Shaping a minibinder for a stable fly odorant binding protein

The starting design is a 64-residue minibinder of four helices, set against an odorant binding protein from Stomoxys calcitrans. All structures and effects on binding here are computed predictions, not measurements.

Target: MKLVYVVTCILLLFRSVECENMEMMAMFMENCQQKFPVTDDELNMIVTDQTSNVRASDNLKCYAKCMLEHRGWVIEDDLVDDIFFTNYFHPSEFAKFENKIPPIVKECRLLVSADKCDRVFIVYHCYKDKLEKIMFPLKKH

Starting design: ALELFREILREASKNPRSRLAMRLVDALFFGPFAAEEIVEELERSGDPEERRVGELARRFLEER

This is the structural model for those sequences.
């Protein structure tokens, strides 16, 4: 990713509109729950990072997209790759993996779906799965 | 694990201006790879509320 684009995204995240307030996270979860009701089991799968291991319901996919939208990771029904990758890493680790990101984007962006929630969900999990493999190559699948 | 996550949110909301606690919640919800380093920073914070959040998050990572 170009440095100028990364810096611009970081500055947007520091603005109050980008919602670094913890009370805002609880509000986002409640708002998304009202729009796309999910079960406690489904929420547990999100917070324990188990959603890639199970067949996710339509509501769970839309709930996940709703949460990503509130945090600014999804805009106009699509992941914002620069925001996703810069926020996914601890800042001390980003430089180690920066050169491995373009191939991941190329591969994951081949995935297609007519449903916008599903499209965001499968690309998001494709990114997470490939990042996990390069960051923790000895970790069990 | 969901109940512990909710407890982390409640504890973090006591200091709503903590950027480190906000980054932790994002890491726990969206991407776990940053969580360990953020928990370490919270555990050694000079702010007792941040240390409490770090303690809860350590338990969360151990449970999942």
């Amino acid at each position: 990713m170009k440095l100028v684009y990364v810096v611009t995204c970081i500055l947007l995240l520091f603005r109050s509109v980008e919602c670094e307030n913890m009370e805002m996270m609880a509000m986002f979860m409640e708002n998304c729950q009202q729009k796309f009701p999910v079960t406690d089991d489904e929420l547990n799968m999100i917070v324990t990072d188990q959603t890639s291991n199970v067949r996710a319901s339509d509501n769970l996919k839309c709930y996940a997209k709703c949460m990503l939208e509130h945090r600014g990771w999804v805009i106009e029904d699509d992941l914002v790759d620069d925001i996703f990758f810069t926020n996914y890493f601890h800042p001390s680790e980003f430089a180690k993996f920066e050169n491995k990101i373009p191939p991941i984007v190329k591969e994951c962006r081949l995935l297609v779906s007519a449903d916008k929630c599903d499209r965001v969900f499968i690309v998001y999990h494709c990114y997470k799965d490939k990042l996990e493999k390069i960051m923790f190559p000895l970790k069990k699948h | 694990a969901l109940e512990l996550f909710r407890e982390i949110l409640r504890e973090a909301s006591k200091n709503p201006r903590s950027r480190l606690a906000m980054r932790l919640v994002d890491a726990l919800f969206f991407g776990p790879f940053a969580a360990e380093e953020i928990v370490e920073e919270l555990e050694r914070s000079g702010d007792p509320e941040e240390r409490r959040v770090g303690e809860l998050a350590r338990r969360f990572l151990e449970e999942r």

In the binder's first helix, Leu2, Phe5 and Leu9 lie along a target surface that includes Leu43, Val47, Met29 and Met25. From the second helix, Phe29 and Phe30 meet a largely nonpolar patch around target Met67. The third helix reaches target Tyr88 and His90, and the fourth target Val47.

Problem: Rate D26Y for predicted binding: helps, hurts or neutral?

Solution: Neutral. In the binder's second helix, Asp26 forms a salt bridge with target Arg71, whereas tyrosine rests against that arginine and target Met25. Packing seems to compensate for the lost charge pair. The starting design stays.

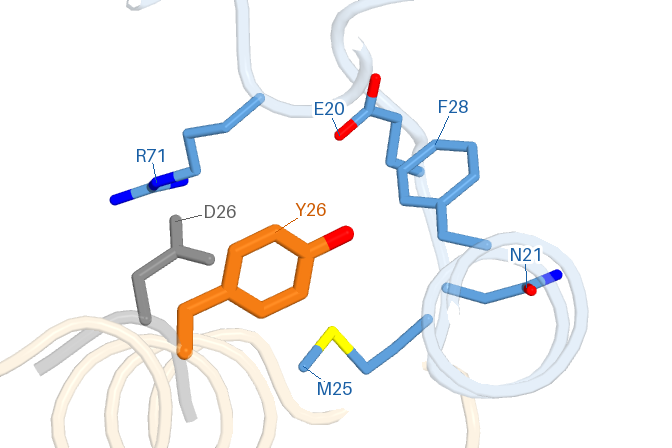
D26Y near target Met25 and Arg71, with the old side chain gray, the new one orange and target residues blue. Throughout, dashed lines are the polar contacts of just the one model drawn; only those that persist from model to model count as bonds in the text.

Problem: Would you call D26Y/F33P a predicted gain or loss?

Solution: Seemingly neither, so it is not kept. Tyr26 again trades the salt bridge for packing. Early in the third helix, where proline usually fits well, Pro33 retains phenylalanine's contacts with target Tyr88, Met135 and Phe136 but misses Glu132.

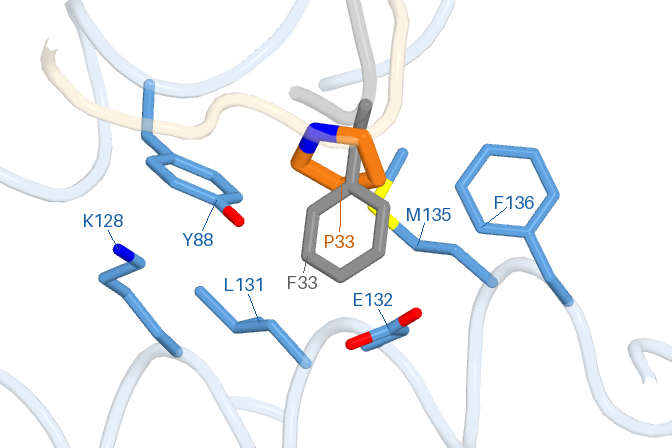
F33P with target Tyr88, Glu132, Met135 and Phe136.

Problem: Is predicted binding impaired by A12V/R23W?

Solution: No, it is preserved. Val12 in the first helix settles against target Met22, and Trp23 in the second against target His90 and Pro91, all only grazed before. The added contact brings no clear benefit, and neither replacement is kept.

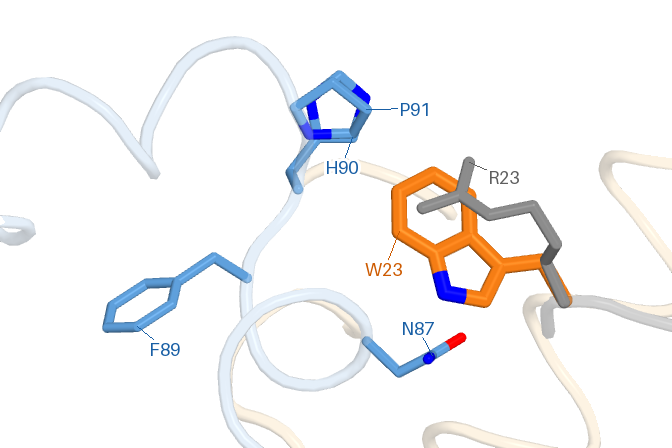
R23W with target His90 and Pro91.

Problem: Would the E63F variant be expected to bind less well than the best design so far?

Solution: No, about as well. Neither side chain at this fourth-helix position steadily touches the target. Binder Arg6 loses its salt bridge to target Asp40 at no apparent cost. The starting design remains.

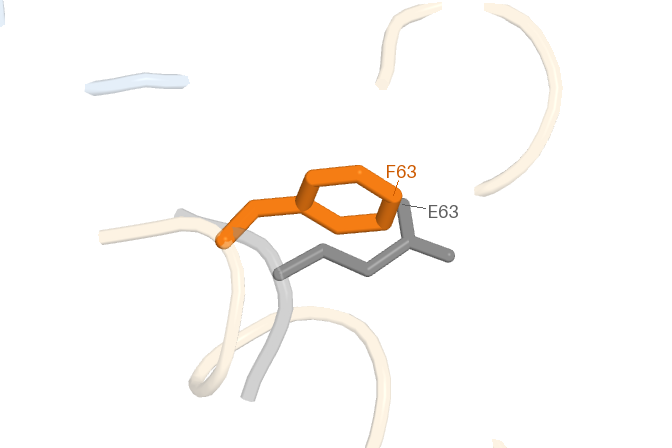
E63F, with no target residue close enough to draw.

Problem: Is L9E/E37T expected to enhance or reduce affinity?

Solution: Neither, and both are dropped. Like leucine, Glu9 lies against target Met25, and it adds a hydrogen bond to that residue's backbone. Thr37 removes a negative charge near target Glu93 but gives up a hydrogen bond to target His90, which binder Glu41 now supplies.

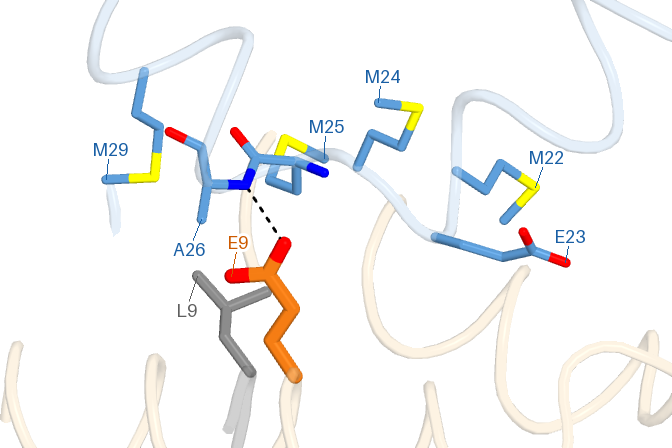
L9E with target Met25 and Ala26.

Problem: Does F5D/M22Y help or hurt predicted binding?

Solution: It hurts and is discarded. No reliable placement emerges, so the new contacts are unknown. Aspartate puts a charge where Phe5 covered target Met29 and Val47, and tyrosine adds bulk where the binder met target Asn21 and Met22. Either could be responsible.

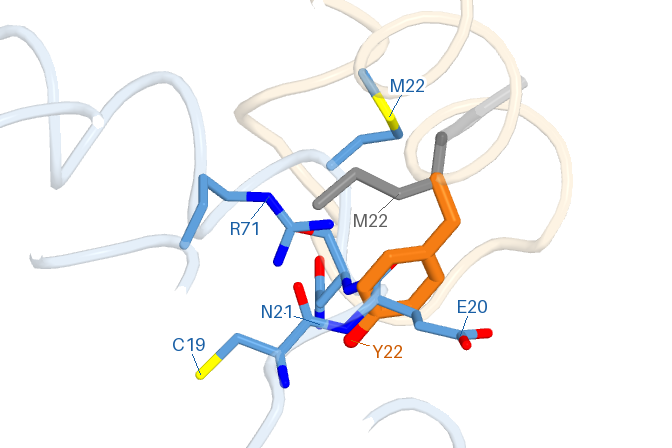
M22Y laid onto the earlier design's pose, near target Asn21 and Met22.

Problem: In your view, is L2Y/L28I a gain or a loss for modelled binding?

Solution: Seemingly a wash. Tyr2 keeps leucine's contact with target Leu43 and its backbone hydrogen bond to Asn44, while exchanging target Asp40 for Met29. Ile28, in the second helix, sits more firmly against target Val47. Neither is carried forward.

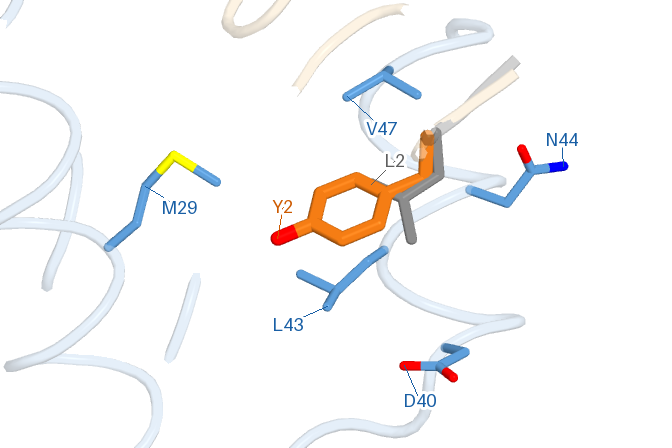
L2Y with target Met29, Asp40, Leu43 and Asn44.

Problem: Is predicted binding impaired by R6Y/A21V/F30I?

Solution: Yes, and the variant, which finds no dependable pose, is set aside. Ala21 had no steady contact, and earlier variants lost the Arg6 salt bridge harmlessly. Suspicion falls on shortening Phe30, whose ring lay among target Met25, Met67, Leu68, Arg71 and Trp73, though that change is not isolated.

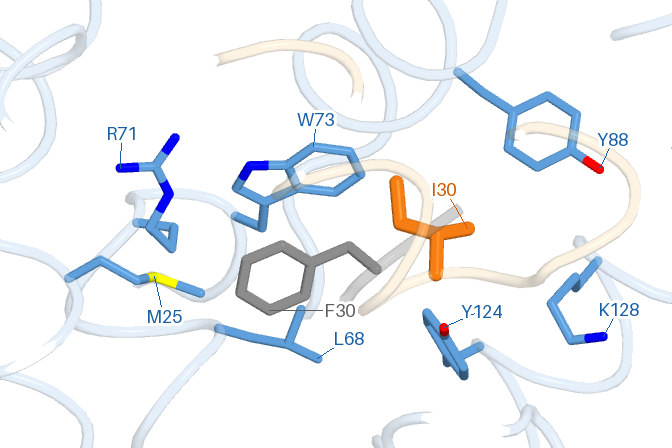
F30I with target Met25, Leu68, Arg71 and Trp73.

Problem: Should L9M/D26Y/F60L be expected to bind less well than the best design so far?

Solution: No, better, and all three are carried forward. Flexible Met9 extends beyond target Met25 to Met22, Ala26 and Met29. Tyr26 replaces its salt bridge with packing and a hydrogen bond to the backbone of target Asn21, while Leu60 draws back from target Val47. Since D26Y alone was neutral, the gain presumably needs at least one of its companions.

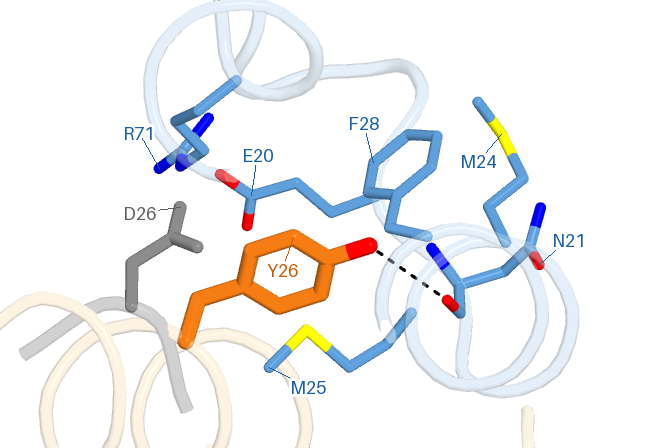
D26Y with target Glu20, Asn21, Met25 and Arg71.

Problem: Is M9V/M22H expected to raise or lower affinity?

Solution: Neither, so both binder methionines stay. Val9 and His22 each touch only target Met22, while the Arg6 salt bridge returns. The result cautions against crediting the previous gain to Met9's reach alone.

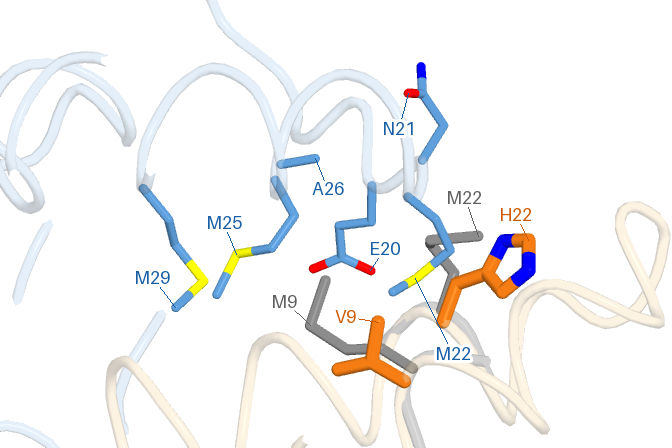
M22H and M9V with target Asn21, Met22, Met25 and Met29.

Problem: Rate F30Q/R64A for predicted binding: helps, hurts or neutral?

Solution: It hurts badly, leaves no trustworthy pose and is rejected. Polar glutamine is probably a poor substitute for Phe30 beside target Met67 and Leu68. However, alanine also removes the terminal arginine that lay against target Thr48 and Asp49, so the blame may be shared.

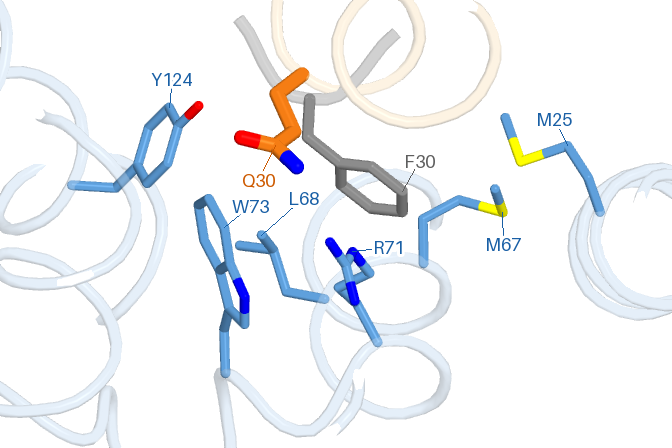
F30Q laid onto the earlier design's pose, near target Met67, Leu68 and Trp73.

Problem: Would you judge P32L/E63F a predicted gain or loss?

Solution: Seemingly a gain, and both are kept. In the loop after the second helix, Pro32 touched target Tyr88; leucine also reaches Trp73 and Asn87, and the backbone of binder residues 33 and 34 now hydrogen-bonds to target Tyr88. Phe63 gains contact with target Thr48. E63F alone was neutral in the starting design, which suggests that leucine's nonpolar reach matters more.

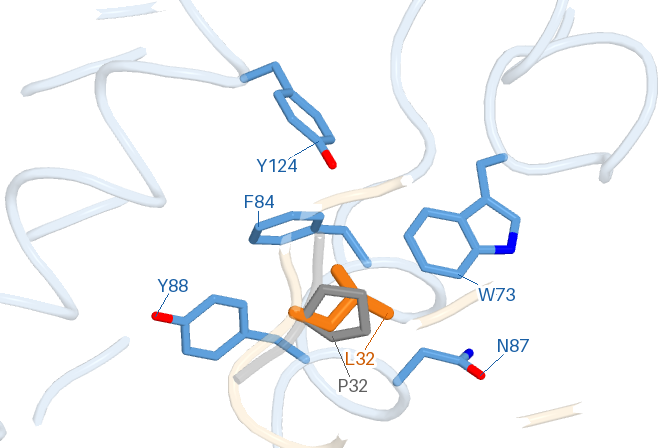
P32L with target Trp73, Asn87 and Tyr88.

Problem: Does M22I impair predicted binding?

Solution: No, it is preserved. Isoleucine, shorter but still nonpolar, holds on to target Asn21 and Met22 and loses Glu20. The best design so far is unchanged.

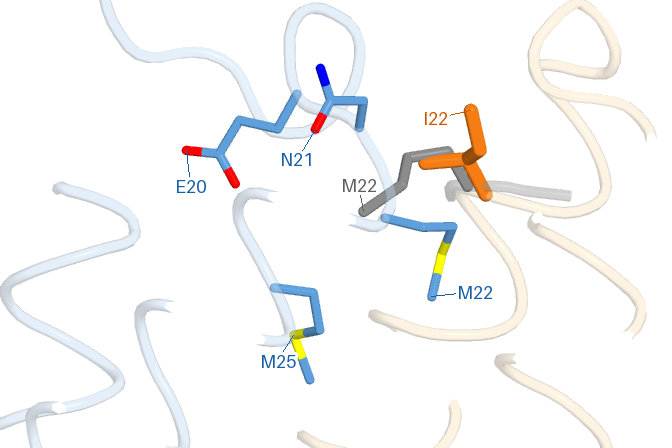
M22I with target Glu20, Asn21 and Met22.

Problem: Would A1H/M22W bind less well in the model than the best design so far?

Solution: Yes, less well, so it is dropped. His1 keeps the backbone hydrogen bond to target Asn44 and adds contact with Thr48. Trp22 touches only target Met22, which loses contact with binder Met9 and Val25. The large ring may crowd its neighbors out, though the histidine could contribute.

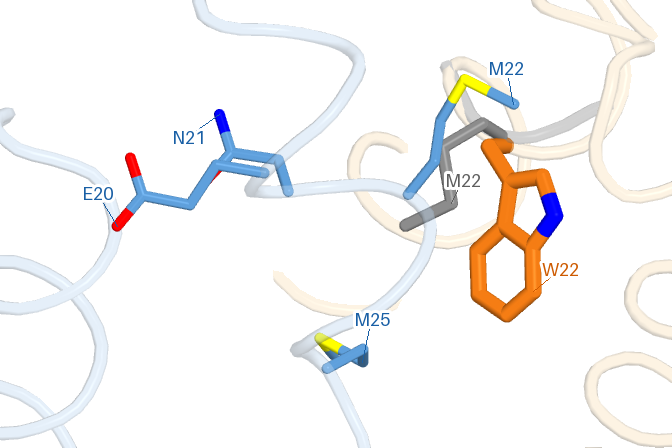
M22W with target Glu20, Asn21 and Met22.

Problem: Is L2N/G31W expected to enhance or reduce affinity?

Solution: To reduce it sharply, and neither is kept. Asn2 retains target Leu43 and Asn44 but loses Asp40. Trp31 presses against target Asp49 and Lys128, which glycine only skimmed. This loop may need glycine's small size or flexibility, but the contacts do not establish the cause.

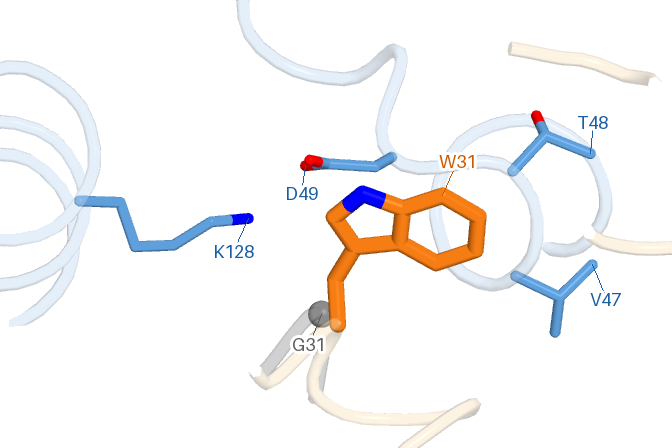
G31W with target Asp49 and Lys128.

Problem: Does F5M help or hurt predicted binding?

Solution: It hurts, so Phe5 stays. Methionine still touches target Val47 but no longer Met29. This lone replacement suggests that the broad ring spans the two in a way a slender nonpolar chain does not.

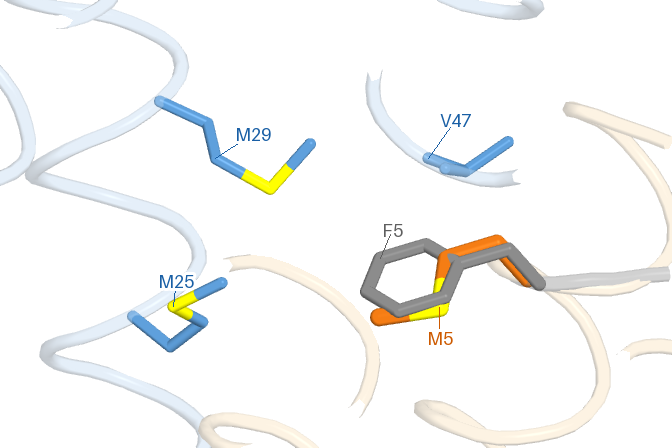
F5M with target Met29 and Val47.

Problem: Is M22I/F33P a gain or a loss for modelled binding?

Solution: Seemingly a gain, and both are adopted. Ile22 and Pro33 keep their predecessors' packing partners, although the backbone hydrogen bonds to target Tyr88 disappear. Binder Arg19 gains hydrogen bonds to the backbone of target Val17 and Glu18, and Tyr26 to that of Asn21. Proline may steady the start of its helix, but each replacement appeared earlier in a neutral variant, so the benefit seems to depend on context.

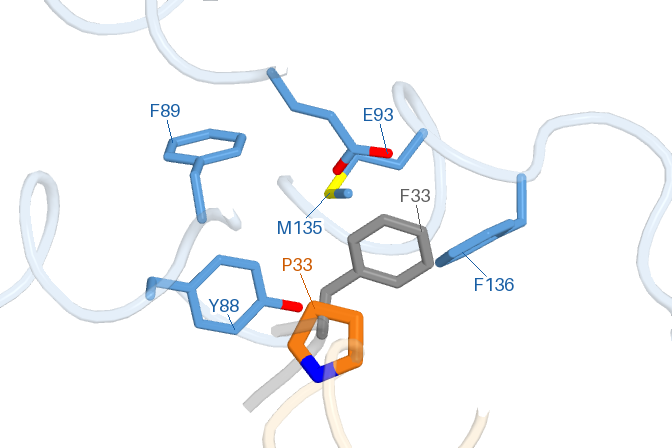
F33P with target Tyr88, Met135 and Phe136.

Problem: Is predicted binding impaired by A34E?

Solution: Not at all; it is enhanced, and the replacement is kept. Ala34 had no steady contact, and glutamate merely brushes target His90, so contacts do not explain the gain. A negative charge near a helix's beginning may stabilize the binder itself.

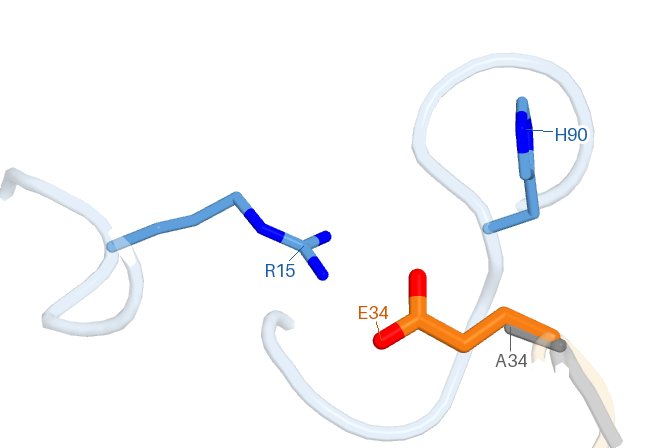
A34E with target Arg15 and His90.

The best design overall carries L9M/M22I/D26Y/P32L/F33P/A34E/F60L/E63F and is predicted to bind far better than the starting design.

Final design: ALELFREIMREASKNPRSRLAIRLVYALFFGLPEAEEIVEELERSGDPEERRVGELARRLLEFR

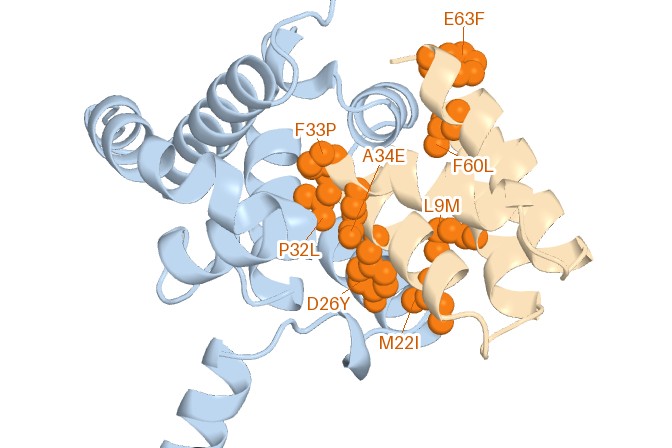
The final complex, with the target pale blue, the binder pale orange and side chains that differ from the start as orange spheres.

The predictions favor a mostly nonpolar interface. Binder Phe5 bridges target Met29 and Val47, while Phe29 and Phe30 cover the patch around target Met67. Position 5 appears to need its ring, and position 30 probably does too; position 29 was never varied. Around this core, the best combination has Met9 and Tyr26 by target Met25, a medium-sized nonpolar residue at 22, Leu32 against target Trp73 and Tyr88, and proline then glutamate opening the third helix.

The original salt bridges to target Asp40 and Arg71 look dispensable, and extra contact alone is no promise of a gain. The predictions argue against weakening the core phenylalanines and, less certainly because other replacements came along, against tyrosine or tryptophan at binder position 22 or a bulky substitute for binder Gly31.